A tryptophan sits on a helical stretch of the target, an ASCH domain-containing protein from Bacillota, with a phenylalanine and a tyrosine close by. Beside this aromatic cluster, strands and loops present a methionine and several acidic side chains.

Target sequence: MSKIIYELKMFSSNLIKEPEFIIDGMKNILKIEGYDDEGRINKVKVELDSVLCYKKTSTRFTPKLYDSYDKIVELLDSDWSNELKAINNEYYDFWKPKHFILFLDGIGMYEFIACEIEINEYE

Starting minibinder, 68 residues: NYSVEEILEMAQKALDEGDYELFYMSAKAAKKMLEEEGDEENIAIYEELVAQMAEQYGDDSYAKYLRL

Co-folded model of the target and the binder:
């Protein structure tokens, strides 16, 4: 099943610019800037740490959103996570990585299998 | 499952073997445990491991995220 971790205040249909995606060692950083429902600028930095896998899937090839439209969602049981567990059950159970997804209109779905996530609004 | 001491041993072994990913993953796990209830001795061991990593491989993408 799935669990909502964070709801974006801005609309991905009204971003200021394309999201910035940075890979820095085992950390992935996603910066999102757009306008909220009051027309105010909202900036969010999503930091995924101890990232085992990441991917971005184009909108037209994203079959199911799991309620992740403008929301960061954790998938509690996913085929991708189960594939990793099958490859190395001991380290998977030790590290306990999580599957996070976020769908942004006109961009697609970002997905991460990572041990930690931190989300901060910034100016 | 694992104690903070056991995780620090894994991190030391990973560093000795040049296994950057295992070092980072083990050290991040240790960091989280030490932030919750770290004692002074284990914190010192952790900080020495991070310092060795930074000296051996550069203070860049890995070490900068491991500081307490």
């Amino acid at each position: 099943m799935s669990k909502i971790i964070y709801e974006l205040k801005m609309f991905s249909s009204n971003l200021i610019k394309e999201p910035e995606f940075i890979i820095d060692g085992m950390k992935n950083i996603l910066k999102i800037e757009g306008y909220d429902d009051e027309g105010r600028i909202n900036k969010v930095k999503v930091e995924l740490d101890s990232v085992l896998c990441y991917k971005k899937t184009s909108t037209r090839f994203t079959p199911k959103l799991y309620d992740s439209y403008d929301k960061i969602v954790e998938l509690l049981d996913s085929d991708w996570s189960n594939e990793l567990k099958a490859i190395n059950n001991e380290y998977y159970d030790f590290w306990k990585p999580k599957h996070f997804i976020l769908f942004l209109d006109g961009i697609g779905m970002y997905e991460f299998i990572a041990c930690e996530i931190e989300i901060n609004e910034y100016e | 499952n694992y104690s903070v001491e056991e995780i620090l041993e894994m991190a030391q072994k990973a560093l000795d073997e040049g296994d950057y990913e295992l070092f980072y993953m083990s050290a991040k796990a240790a960091k989280k445990m030490l932030e919750e209830e770290g004692d002074e001795e284990n914190i010192a061991i952790y900080e020495e491991l991070v310092a060795q990593m930074a000296e051996q491989y550069g203070d860049d993408s890995y070490a900068k995220y491991l500081r307490l």

Nothing here is measured; all structures and effects on binding are computed.

At the start, the binder's second helix lays Met25 against target Met26, Ser50, Leu52 and Trp95. Binder Tyr24 hydrogen-bonds to target Asp49, and binder Lys28 forms salt bridges with target Asp49 and Glu116. Further along, binder Ser61, Lys64 and Tyr65 gather around target Asp24. Each variant is made from, and compared with, the best design so far.

With N1E/M25W/K28H, predicted binding suffers badly, and no reliable bound structure emerges. Tryptophan may be too bulky for binder Met25's niche, and a mostly neutral histidine is a poor substitute for Lys28's charge, but the effects cannot be separated.

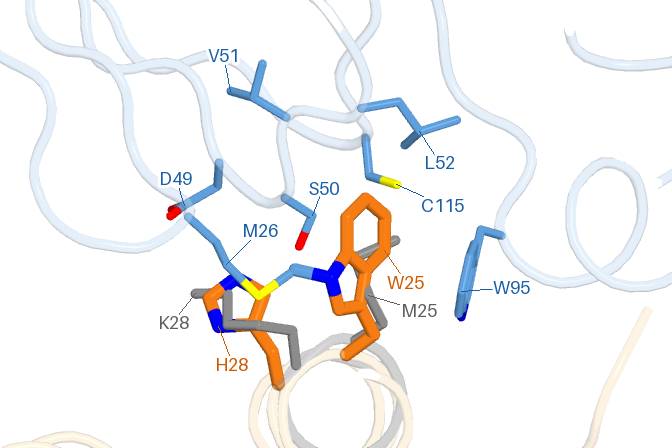
M25W and K28H near target Met26, Asp49 and Trp95, with old side chains gray, new ones orange and target residues blue. Throughout, dashed lines are the polar contacts of just the one model drawn; the text counts only contacts that most of the models share.

The S26F change seems to help predicted binding. Serine has no lasting contact from the binder's second helix, whereas phenylalanine reaches target Tyr91 and Trp95, plausibly burying more of their rings. Binder Tyr2 and Met10 also settle against Tyr91, although Ser61 leaves target Asp24. This mutation is carried forward.

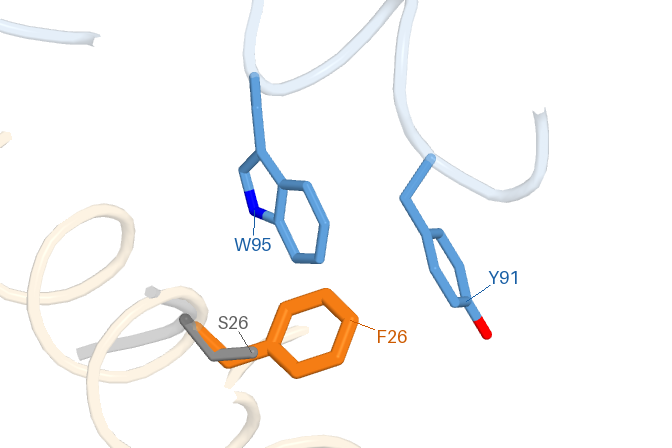
S26F beside target Tyr91 and Trp95.

The F26L variant is predicted to bind more weakly than the best design so far. Leucine only grazes target Phe94 and Trp95, and binder Tyr2 and Met10 lose target Tyr91. Being hydrophobic is apparently insufficient without the ring's reach and flat face, so phenylalanine stays.

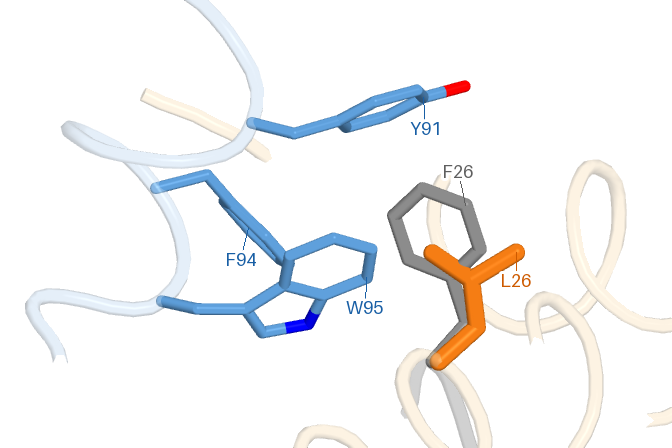
F26L beside target Tyr91, Phe94 and Trp95.

With M10F/Y24D/K28Y, modelled binding falls sharply, and the binder cannot be placed with confidence. The mutations remove binder Lys28's charge and put an acid where Tyr24 meets target Asp49, which suggests repulsion. Replacing binder Met10, next to target Tyr91, may also contribute.

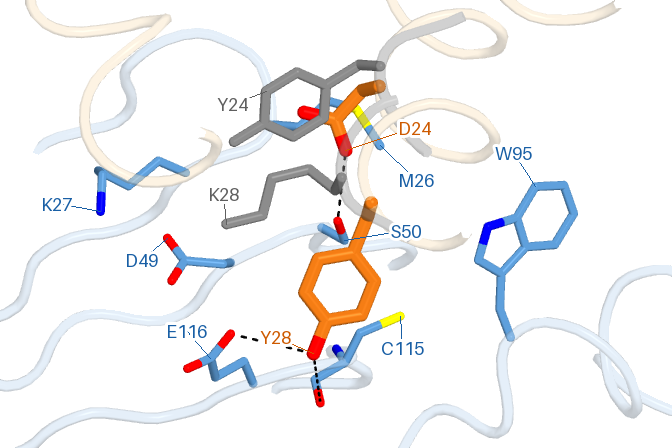
K28Y and Y24D near target Met26, Asp49 and Glu116.

The V4A/A29P/Y65W change appears to help in the model. In the binder's fourth helix, Trp65 keeps tyrosine's contacts with target Asp24 and Lys27 and adds Ile29. Binder Pro29 rests on target Phe94 as alanine did, while position 4 stays off the interface. Binder Met25 gains a backbone hydrogen bond to target Trp95, and Lys28 loses its bridge to target Glu116. All three mutations are kept, with the credit unassigned.

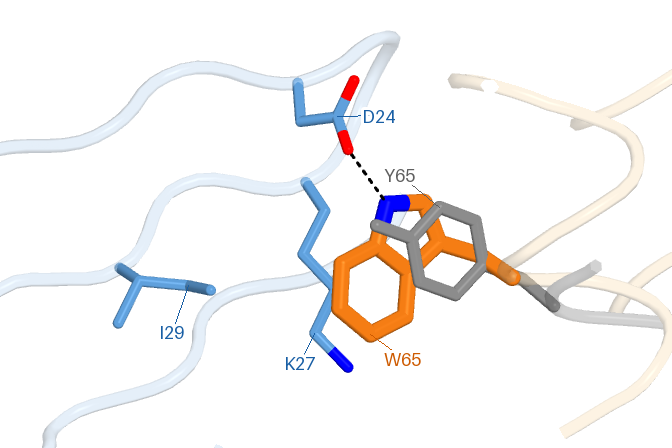
Y65W beside target Asp24, Lys27 and Ile29.

The Y2P variant is about level with the best design so far in predicted binding. Proline in the binder's opening loop keeps target Phe94 but gives up Tyr91, perhaps offset by binder Met33 reaching Phe94. Tyrosine is retained.

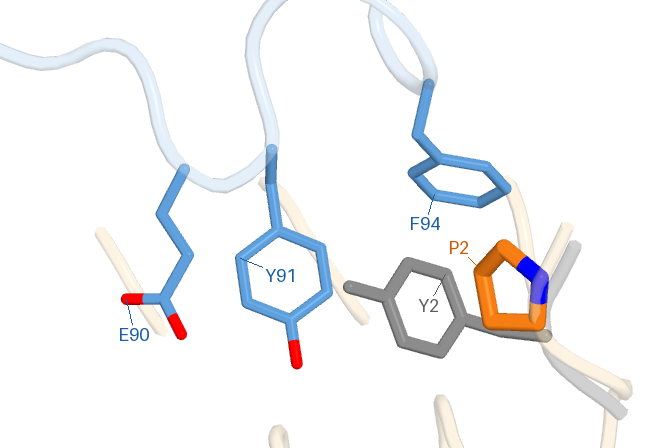
Y2P near target Glu90, Tyr91 and Phe94.

With E21D/F26N/S61N, computed binding suffers greatly. Binder Asp21 still touches target Met26, but Asn61 loses serine's hydrogen bond to target Asp24, and binder Lys64's salt bridge goes too. Binder Asn26 hydrogen-bonds to target Trp95 while abandoning Tyr91 and Phe94, probably a poor trade for aromatic packing.

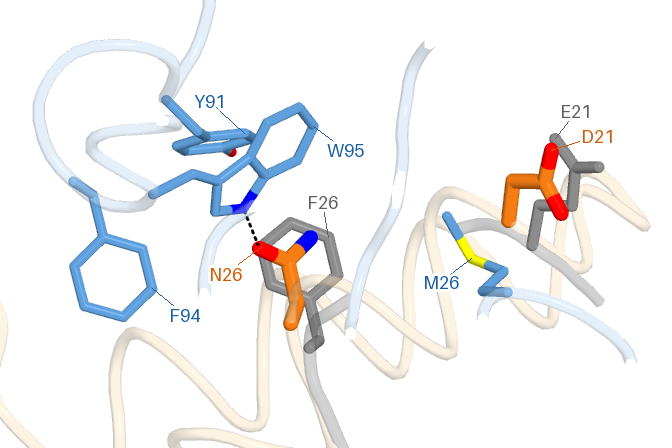
F26N and E21D with target Met26, Tyr91, Phe94 and Trp95.

The Y2P/F26L/S61F change seems to hurt predicted binding severely. Binder Leu26 again only skims the aromatic cluster, and Phe61 cannot supply serine's hydrogen bond to target Asp24. Since Y2P alone is neutral and F26L alone is harmful, leucine is a likely contributor.

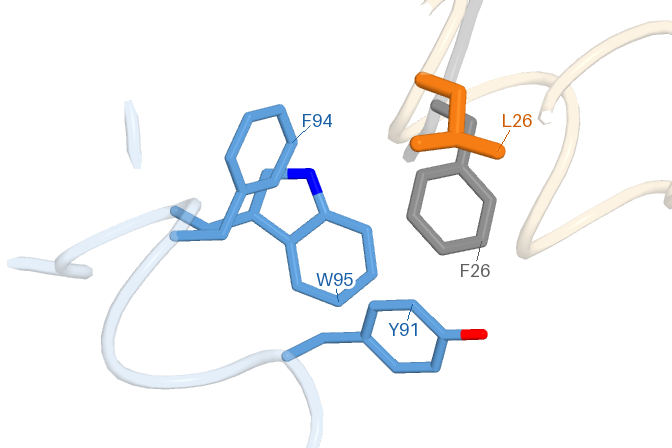
F26L with target Tyr91, Phe94 and Trp95.

The P29L/S61Y/Y62M variant is expected to be a much weaker binder. Binder Leu29 still meets target Phe94, but Tyr61 loses the hydrogen bond to target Asp24, and Met62 loses tyrosine's packing against target Gly25. Binder Met25's backbone bond to target Trp95 also disappears, suggesting that the whole binder sits differently.

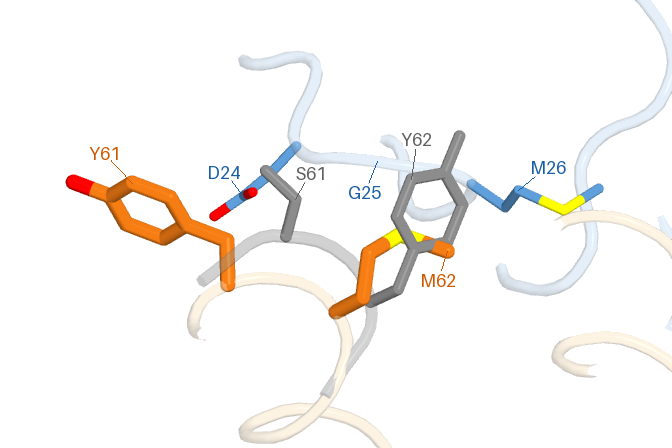
S61Y and Y62M near target Asp24, Gly25 and Met26.

With I7L/K28E/S61Y, predicted binding drops steeply. Binder Leu7 preserves contact with target Phe94, while Tyr61 trades the bond to target Asp24 for contact with Gly25. The likeliest trouble is binder Glu28: it hydrogen-bonds to target Ser50 but replaces a salt bridge with negative charge close to target Asp49 and Glu116.

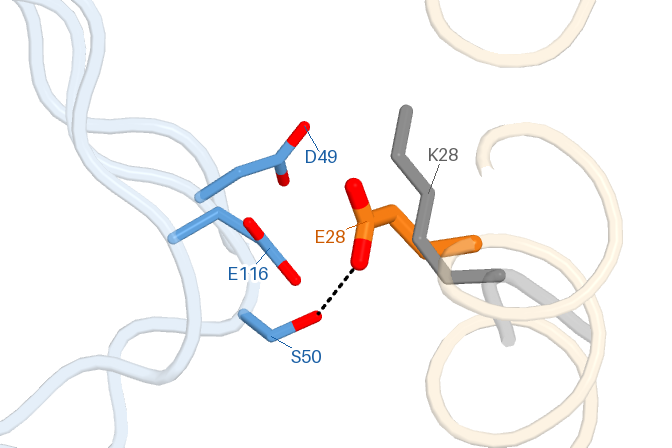
K28E beside target Asp49, Ser50 and Glu116.

The Y2L/M25K/S61Q change looks very damaging in the model, which finds no dependable binding arrangement. Binder Met25 occupies a largely nonpolar niche, where burying lysine's charge would presumably be costly. The two loop mutations may add to the loss.

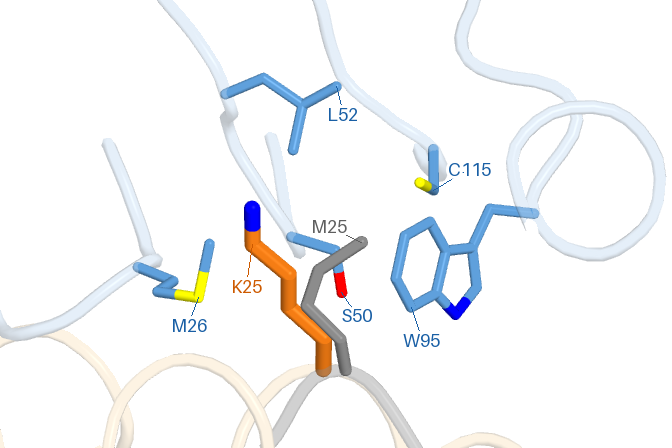
M25K, with the variant overlaid on the earlier design's pose, near target Met26, Leu52 and Trp95.

The W65Y variant is predicted to bind about as well as the best design so far. Tyrosine loses target Ile29 but keeps the Asp24 hydrogen bond and Lys27 contact. This reversal suggests that the earlier gain owes more to A29P or V4A than to the larger ring. Binder Trp65 stays.

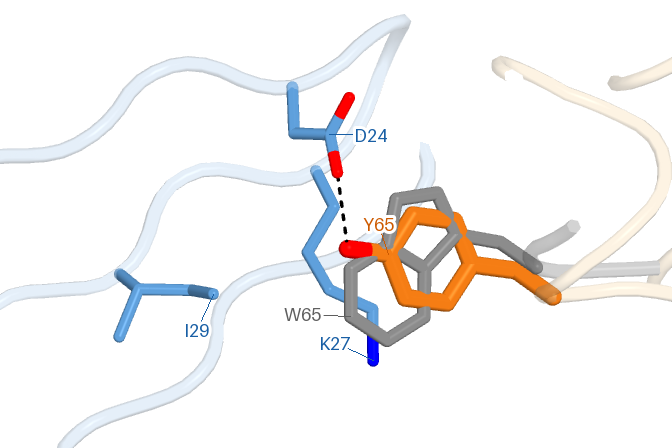
W65Y beside target Asp24, Lys27 and Ile29.

With E47R/D59S/W65H, computed binding is essentially unaffected, and the variant is set aside. Binder positions 47 and 59 make no persistent contact before or after. Binder His65 still bonds to target Asp24 and lies against Lys27, so a small ring appears sufficient.

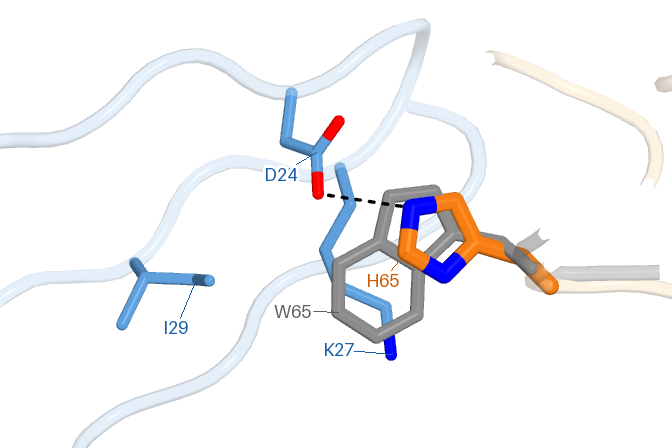
W65H beside target Asp24, Lys27 and Ile29.

The Y2P/S61F/W65N change seems to hurt modelled binding. Binder Pro2 gives up target Tyr91, and Phe61 loses the bond to target Asp24. Binder Asn65 keeps its own Asp24 bond but none of tryptophan's packing, hinting that a ring matters here, although this variant does not isolate it.

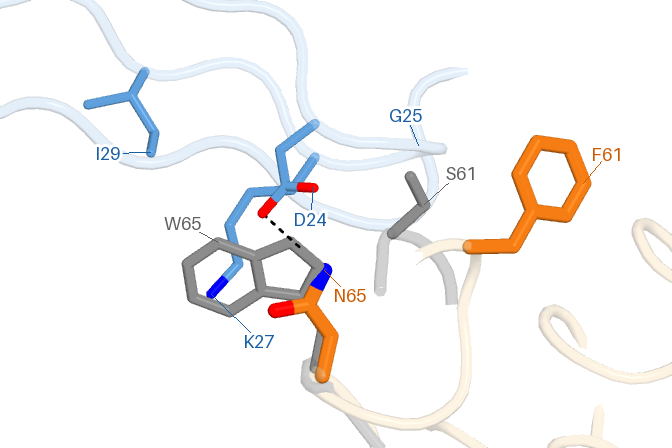
W65N and S61F near target Asp24, Gly25, Lys27 and Ile29.

With I7V/S61T/W65H, predicted binding improves. Val7, in the binder's first helix, stays on target Phe94. Binder Thr61 only brushes target Asp24 and Gly25, while His65 holds target Asp24 and Lys27. Elsewhere, binder Lys28 and Met33 gain packing against target Glu116 and Phe94, respectively. Better overall seating is possible, but the mutated residues' own contacts do not explain the gain. All three are carried forward.

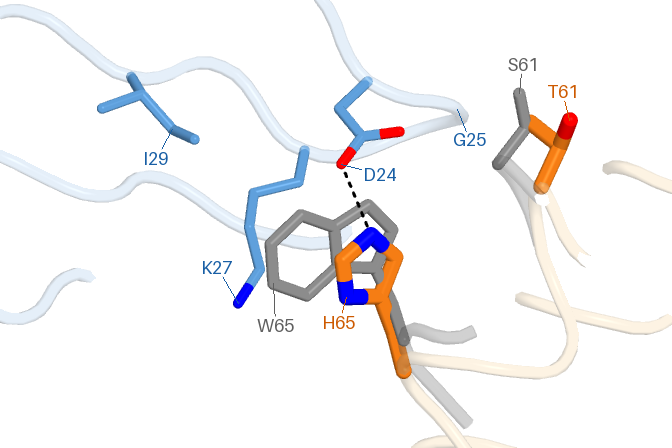
W65H and S61T near target Asp24, Gly25, Lys27 and Ile29.

The Y24Q/F26I/K64H variant is a far weaker binder in the prediction, with no trustworthy complex to inspect. It removes the rings facing target Met26 and the aromatic cluster, along with the lysine paired with target Asp24. Any of these losses could matter.

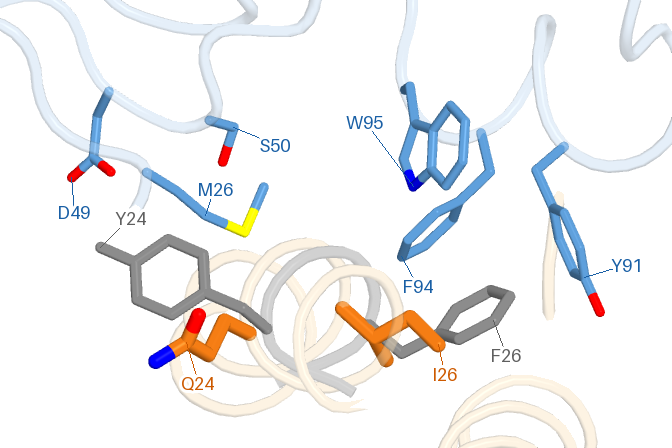
F26I and Y24Q with target Met26, Asp49, Tyr91, Phe94 and Trp95.

The K28Q change appears to hurt computed binding. Glutamine still lies against target Asp49 but loses the salt bridge, as well as the contact with Glu116. Because the side chain remains long and polar, this single mutation is the clearest sign that positive charge matters here.

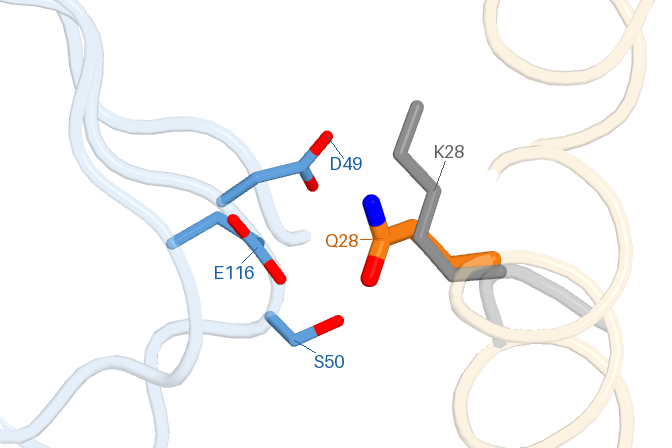
K28Q beside target Asp49, Ser50 and Glu116.

The V7I/L22I/M25Q variant is predicted to bind far more weakly than the best design so far. Binder Ile7 keeps target Phe94, while binder residue 22 shifts from target Trp95 to Tyr91. Binder Gln25 gains a hydrogen bond to target Ser50 but loses Leu52. A polar amide probably suits this niche poorly, though the shift at position 22 may share the blame.

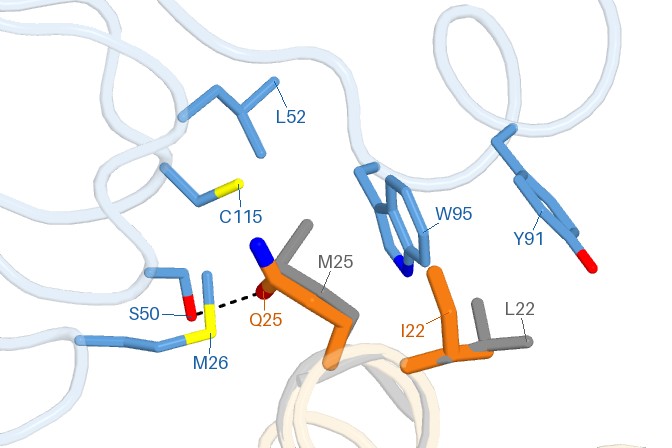
M25Q and L22I with target Met26, Ser50, Leu52, Tyr91 and Trp95.

The best design overall is therefore the I7V/S61T/W65H variant. It differs from the start by V4A/I7V/S26F/A29P/S61T/Y65H and is predicted to bind far better, with a confidently modelled interface.

Final sequence: NYSAEEVLEMAQKALDEGDYELFYMFAKPAKKMLEEEGDEENIAIYEELVAQMAEQYGDDTYAKHLRL

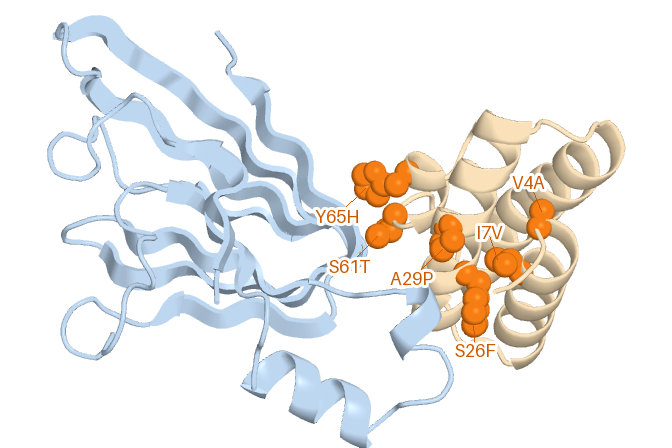
The final complex, with the target pale blue, the binder pale orange and side chains that differ from the start as orange spheres.

The predictions favor a binder whose second helix covers the target's nonpolar surface and complements its acids. Binder position 26 does best with phenylalanine across target Tyr91, Phe94 and Trp95, surrounded by packing from binder positions 2, 7, 10, 22, 29 and 33. Binder position 28 favors lysine beside target Asp49 and Glu116. On the less direct evidence of combined mutations, binder position 25 prefers a flexible, nonpolar methionine, and position 24 a tyrosine spanning target Met26 and Asp49.

Near target Asp24, the favored designs keep binder Lys64, a small hydroxyl-bearing residue at 61 and a hydrogen-bonding ring at 65, where tyrosine, tryptophan and histidine all serve. The predictions argue against smaller or polar residues at binder position 26 and neutral or acidic ones at 28, and, more tentatively, against bulky or polar replacements at 25 and large rings at 61.